# Substitutions in a minibinder against a phage tail assembly chaperone-like protein

The target was a phage tail assembly chaperone-like domain-containing protein.

Target sequence: MATVSEAIQALDPNCQFVLYGEPTSAQSFDAAFRLVVGVDDNGTAILESDPKVWQHNGITWALVDRELTNLNNAEPLKLLREERNRRIAETDWWASSDLTMSAERKTYRQALRDITKTYSSLDDVVWPDKPN

Starting binder: GKVKEDYADLPGMYFNSPALLIEMIAKKMERVKKAKDKEERERDIKILEMLLKVFARNFPEYVEEFLDNN

Predicted structure:
């Protein structure tokens, strides 16, 4: 599962920040997030605490939350697509001529192409039955 | 508004480049050298140790360069 800090780093790769805990809402995010804007003469971080500053720069809970969903979905979908592609490739020799491929074989390959319309991970997928 | 961070949760700090962290380390080292109060010096040493651990964890590729320059 992706963390809020990972989502922030994906949204703004140049951001230096402090995150207190793991916020789950806009209110808790604004309480937990601080932008690092410098260092004082004693080596202490100087933090911006006004949410309007980082919101103006495109760091909002709405975008962070969306990025968490994107990150959480991306790896499972990548693995599902890789296995789907492997299964399609097993049947590439069927396509020596489109005029010779059976309806059952075309249906199987199309079901594989469409697999991510129904499933989002290898854990929940039900693969179509491979025809002869 | 701007505020200064109390180091209560230094592991919560995230850096995408070493420059700011190196500056924090260098300034904290100078503060330790100049410290007149024992408790302040001991606190600053603990903070410096944490900063060095964060640096080595996040930027291992820069450790040799940092040692050559500091």

All structures and effects described here are a model's predictions, plausible but untested by experiment.

Round 1. The starting binder received E5A, Y14K and E23L. Glu5 had hydrogen-bonded to target Tyr20, Tyr14 had lain against target Ser5 and Phe17, and Glu23 against target Val39. Predicted affinity increased greatly, and this design became the incumbent. Ala5 kept its backbone bond to target Ala45 and nestled against Ala45 and Leu47, while Leu23 covered Val39. Lys14 formed a salt bridge with target Glu22, and its backbone paired with Leu19 instead of Phe17. Both the shifted loop and the removal of carboxylates from nonpolar surfaces may have helped.

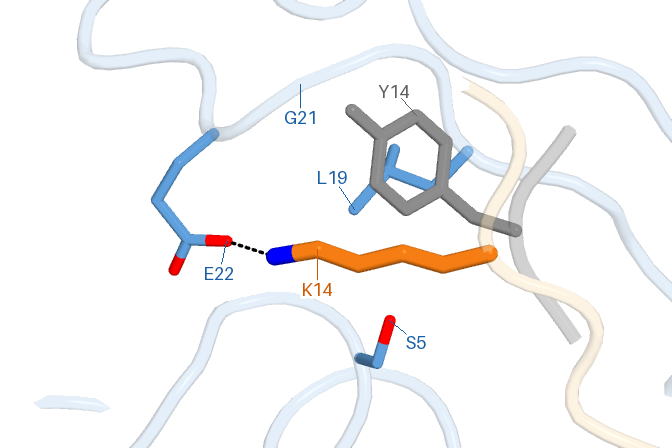
Y14K near target Ser5, Leu19 and Glu22 (blue), with the old side chain (gray) overlaid on the pose of the new (orange). Throughout, dashed lines are the polar contacts of just the one model drawn; some don't hold up in repeat predictions, and the text doesn't count them.

Round 2. M13R, K27M and R31V came together. Met13 had touched target Tyr20. On the binder's second helix, Lys27 had lain across target Val39 and Gly43 and paired with Asp41, and Arg31 had hydrogen-bonded to target Asn42. By the model, the variant was far less likely to bind than the incumbent. It could not be placed reliably, perhaps because the target's polar Asp41–Asn42 turn had lost its partners.

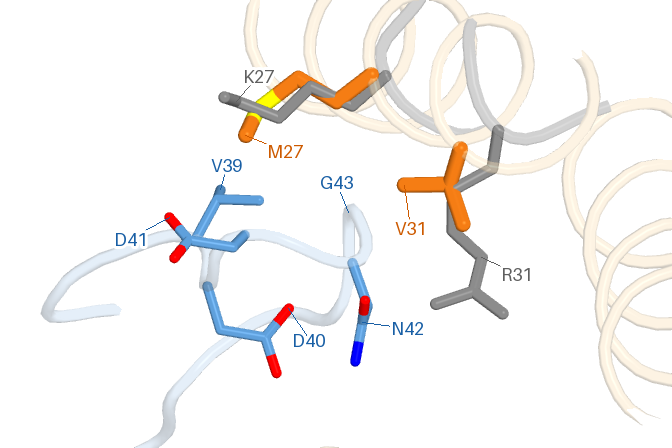
K27M and R31V beside target Val39 through Gly43.

Round 3. G1N and S17T altered Gly1, whose backbone bonded to target Glu48 and Ser49, and Ser17, which hydrogen-bonded to target Gln16. Predicted affinity decreased sharply. The new residues kept those bonds, but Thr17 no longer rested against Gln16, and binder Asn16 lost its bonds to the backbone of target Phe17. A branched threonine may have distorted the loop, though G1N could also have contributed.

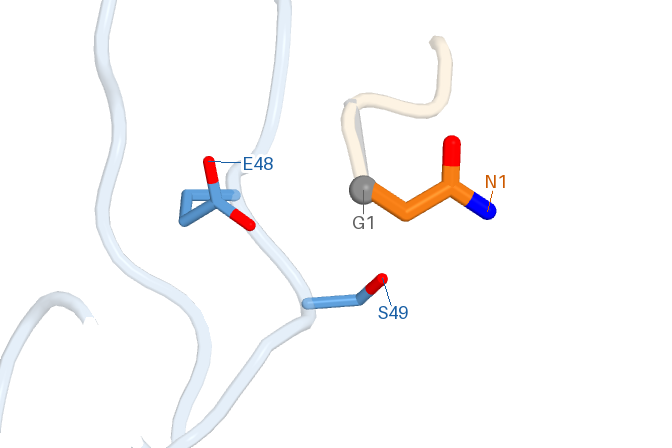
G1N beside target Glu48 and Ser49.

Round 4. G1S and V3I changed the binder's N-terminus, where Gly1 and Val3 paired through their backbones with target Ser49 and Leu47. The model made this design more likely to bind, and it became the incumbent. Both pairings survived, Ser1 added a side-chain hydrogen bond to Ser49, and the longer Ile3 packed against Leu47. Either addition could have steadied the binder's strand along the target's.

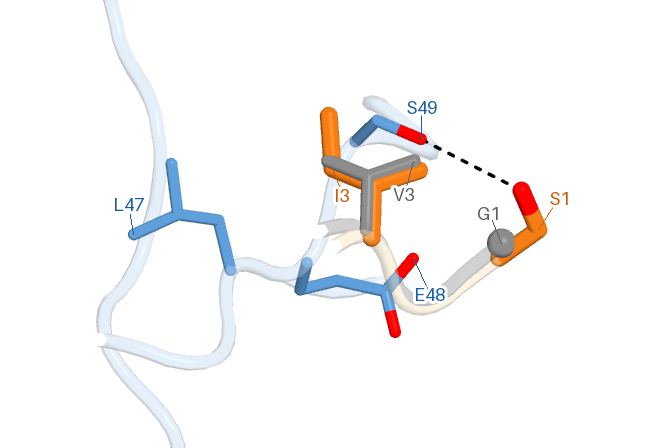
G1S and V3I along target Leu47, Glu48 and Ser49.

Round 5. L20F and K27D replaced Leu20, which sat against target Val36, and Lys27, the partner of target Asp41. Binding became far less likely in the model, which gave no trustworthy arrangement. Asp27 would probably repel target Asp40 and Asp41, and a phenyl ring may have been too bulky at position 20.

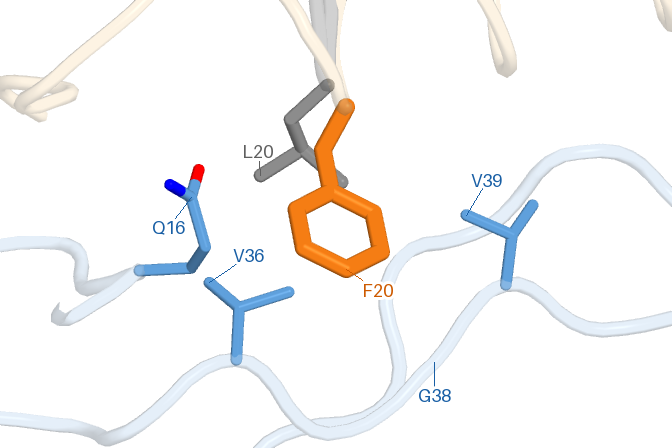
L20F among target Gln16, Val36 and Val39.

Round 6. Y7Q, K27Q and R31T exchanged side chains that had bonded to target Thr44, Asp41 and Asn42, respectively. A large decrease in predicted affinity followed. The complex was too uncertain to inspect, but polarity alone seemed insufficient, possibly because all the replacements were shorter.

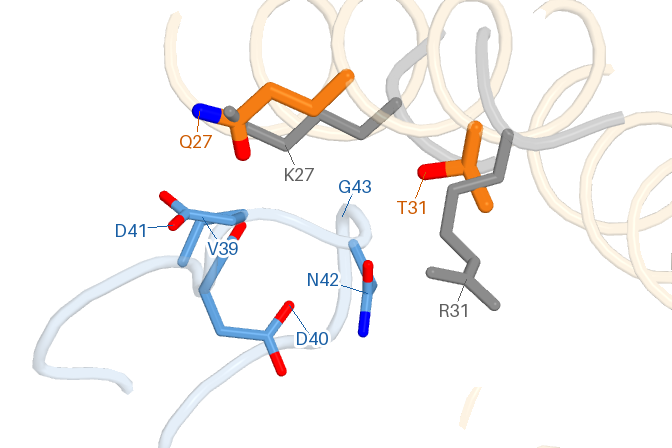
K27Q and R31T facing target Val39 through Gly43.

Round 7. N16S was paired with K27G. Asn16 had hydrogen-bonded to target Gln9 and the backbone of Cys15 and Phe17, while Lys27 had spanned target Val39, Asp41 and Gly43. The variant was predicted to be much less likely to bind. Ser16 held Phe17 but lost Cys15, and Gly27 scarcely reached the target. Binder Lys4 also lost its salt bridge to target Asp40. Besides removing contacts, glycine may have loosened the helix.

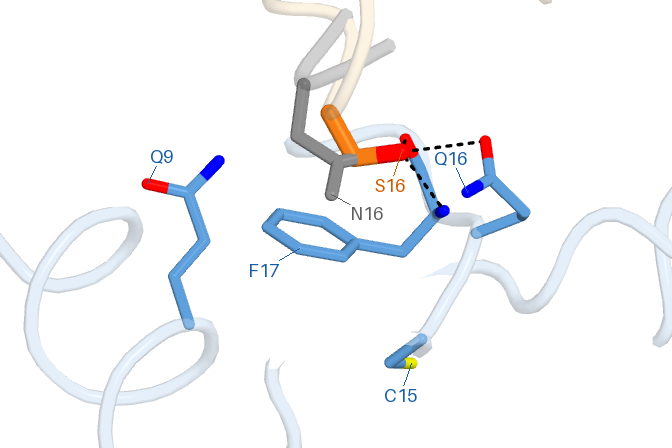
N16S with target Gln9, Cys15, Gln16 and Phe17.

Round 8. K27H and R31S replaced the long basic residues that reached target Asp41 and Asn42. Computed affinity fell steeply, and no dependable pose emerged. With nothing else changed, at least one of these positions mattered to the model. Histidine is mostly neutral and serine short, so both charge and reach were plausible causes.

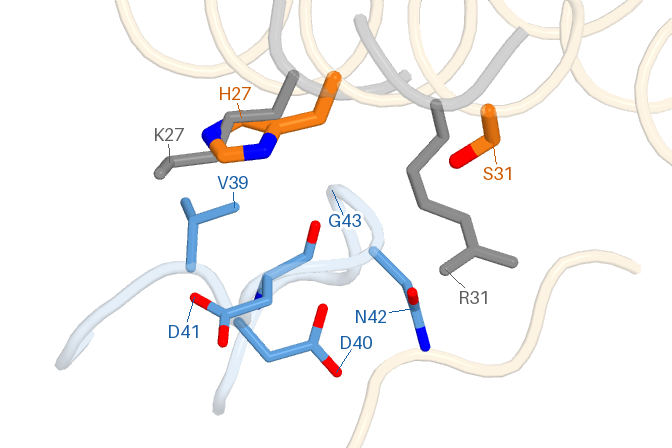
K27H and R31S opposite target Val39 through Gly43.

Round 9. S1L, I3S and F15L were combined. Ser1 had bonded to target Ser49, Ile3 had leaned on target Leu47, and Phe15 on target Val18. The model judged binding far less likely and left the binder's position unresolved. Losing a hydroxyl at position 1 and nonpolar bulk at positions 3 and 15 may have weakened strand and loop together.

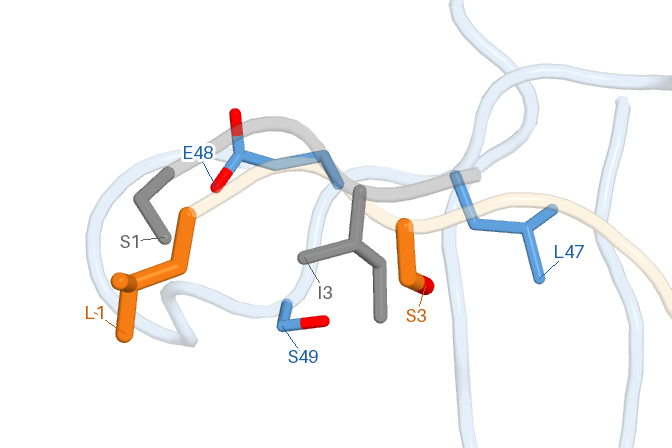
S1L and I3S alongside target Leu47, Glu48 and Ser49.

Round 10. K28R alone changed a helix lysine that hydrogen-bonded to the backbone of target Asn42. Predicted affinity was essentially unchanged, and the incumbent stayed. Arg28 kept that bond and added one to target Thr44, but binder Lys27 lost its salt bridge to Asp41, and binder Lys4 its contact with Ile46. Gains and losses may have cancelled.

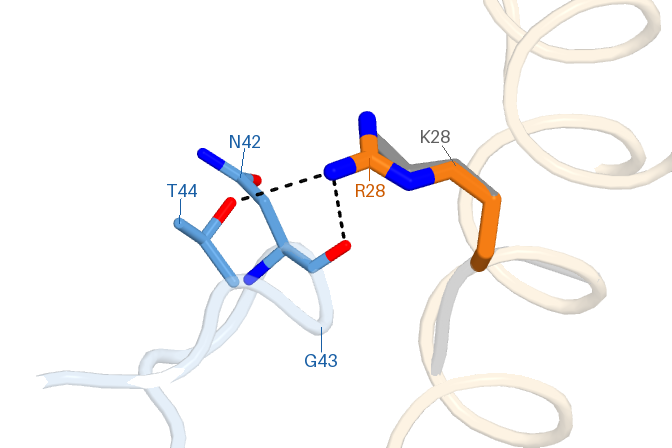
K28R near target Asn42, Gly43 and Thr44, with the old binder overlaid on the new pose.

Round 11. G12N added a side chain in the first helix, where Gly12 only grazed target Leu19, Tyr20 and Gly21. Predicted affinity increased, making this the incumbent. Asn12 remained just as peripheral, while binder Lys14 gained contact with target Ser5. The contacts did not really explain the gain, although an effect on the adjoining loop was possible.

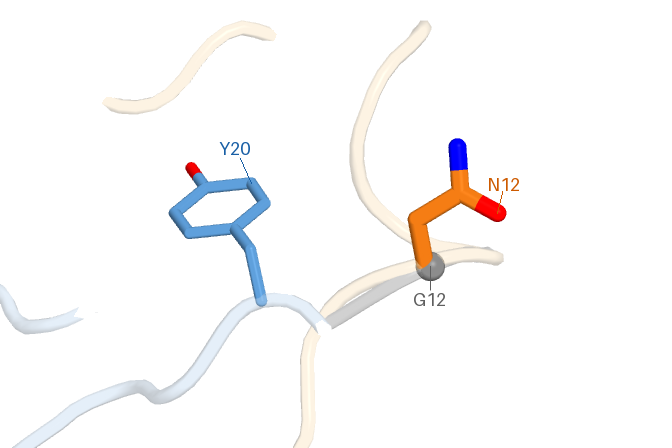
G12N near target Tyr20.

Round 12. R31Y removed the arginine that hydrogen-bonded to target Asn42. By the model, this single substitution made binding far less likely. Tyr31 lay against target Asp41 and Asn42 without hydrogen-bonding, and the Lys27 salt bridge disappeared. That bridge had also gone in round 10 at no net cost, so losing arginine's flexible, charged donor seemed the likelier cause.

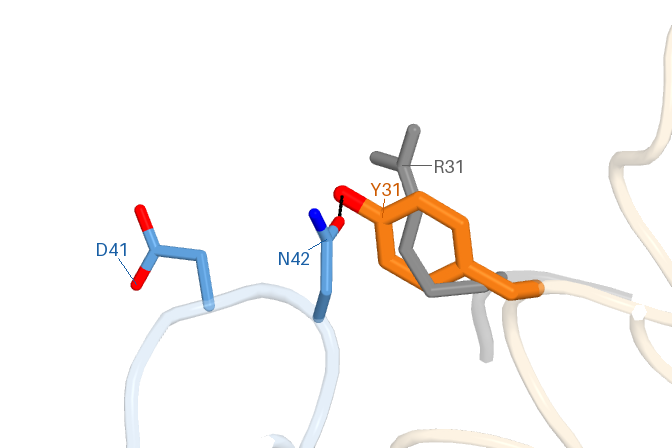
R31Y beside target Asp41 and Asn42.

Round 13. A5L, N16Y and K27L came next. Ala5 had touched target Ala45 and Leu47, Asn16 had bonded to target Gln9, Cys15 and Phe17, and Lys27 had paired with target Asp41. Modelled affinity decreased greatly. Leu5 retained alanine's contacts, and Leu27 still covered Val39 and Gly43 but could form no salt bridge. Tyr16 rested on Gln9 and Phe17 with none of asparagine's hydrogen bonds, plausibly an important part of the loss.

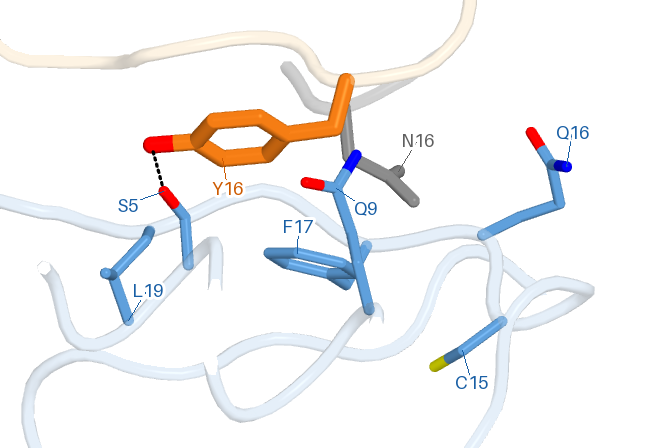
N16Y amid target Gln9, Cys15, Gln16 and Phe17.

Round 14. N16S now appeared alone, shortening the residue that linked target Gln9, Cys15 and Phe17. Predicted affinity decreased. Ser16 still bonded to Phe17, but held Gln9 only through its own backbone and missed Cys15, suggesting that a hydroxyl could not span what the amide did. The larger decrease in round 7 therefore probably owed something to K27G, although the incumbent then differed at position 12.

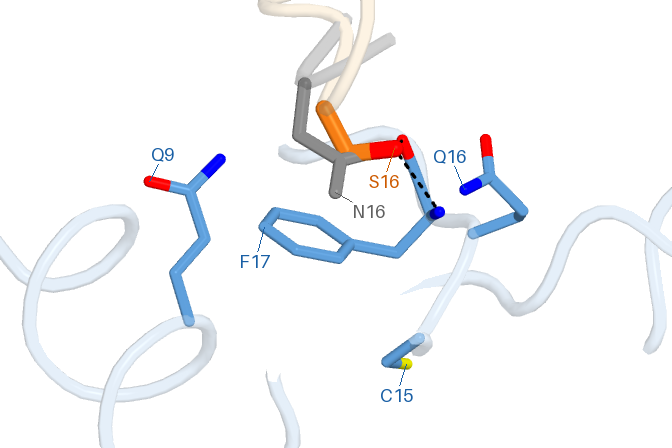
N16S facing target Gln9 and Cys15 through Phe17.

Round 15. I3L and K4R were conservative substitutions in the strand, where Ile3 contacted target Leu47 and Lys4 lay over target Thr44 and Ile46 to pair with Asp40. The model found the variant less likely to bind. Arg4 reproduced lysine's contacts, whereas Leu3 kept only its backbone bond, and the hydroxyl of binder Ser1 switched from target Ser49 to Glu48. Isoleucine's fit against Leu47 may have been the difference, consistent with round 4.

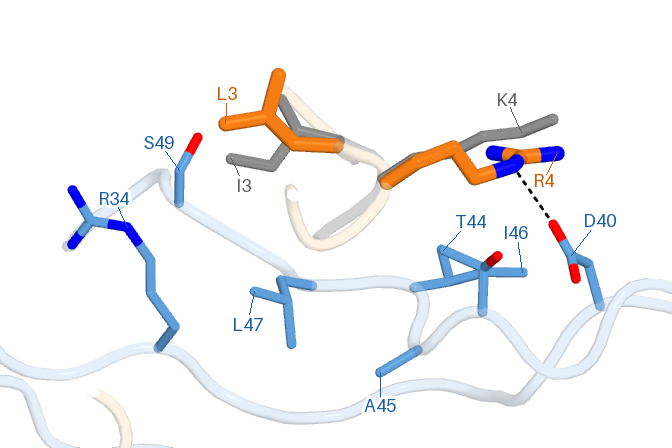
I3L and K4R with target Asp40, Thr44, Ile46 and Leu47.

Round 16. N12Y, N16S and K28R were made together. Asn12 had skimmed target Leu19 through Gly21, Asn16 had bonded to target Gln9, Cys15 and Phe17, and Lys28 to target Asn42. Affinity was predicted to decrease. Tyr12 remained marginal and Arg28 kept its bond, while Ser16 again missed Cys15 and binder Lys27 lost its salt bridge. Given round 14, N16S could have accounted for the result.

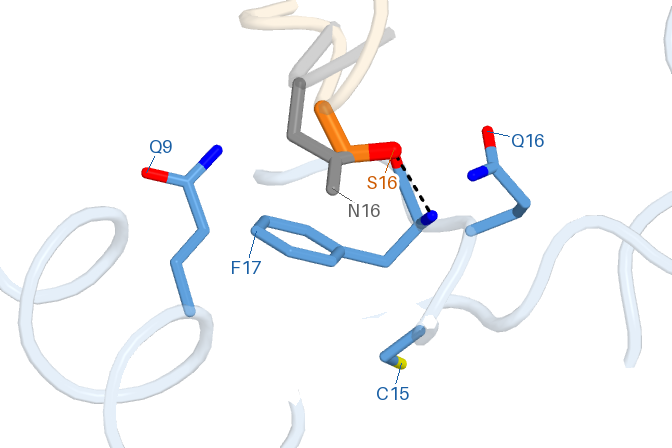
N16S near target Gln9, Cys15, Gln16 and Phe17.

The best design was the incumbent from round 11, carrying G1S, V3I, E5A, G12N, Y14K and E23L. By the model it was far more likely to bind than the start, and its interface was predicted with confidence.

Final binder: SKIKADYADLPNMKFNSPALLILMIAKKMERVKKAKDKEERERDIKILEMLLKVFARNFPEYVEEFLDNN

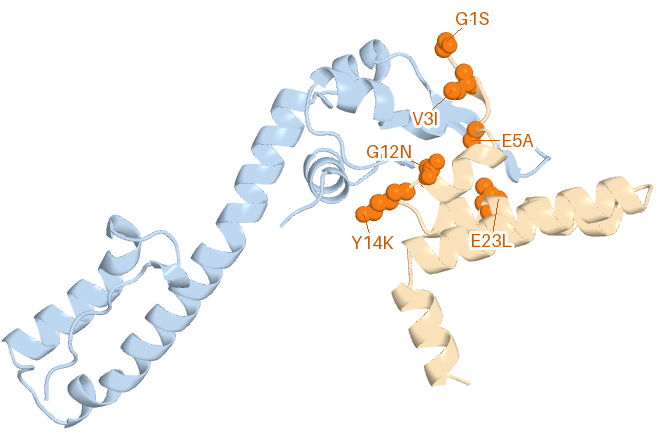
The final complex, with the target pale blue, the binder pale orange and the substituted side chains as orange spheres.

The predictions favored a binder whose N-terminal backbone paired with target Ala45, Leu47 and Ser49, with serine at position 1, isoleucine at 3, a basic residue at 4 for target Asp40, and alanine at 5. Further along they favored Asn12, nonpolar Met13 and Phe15 over target Val18, Lys14 paired with target Leu19, and especially the Asn16 amide against exposed target backbone. On the second helix, they favored nonpolar Leu20, Leu23 and Met24 over target Val36 and Val39, then long basic residues facing Asp41 and Asn42: Lys27, lysine or arginine at 28, and Arg31. The substitutions to avoid, by the model, were those replacing Asn16 or Arg31, and probably Ile3 or Lys27, although these last two were only ever changed in combination.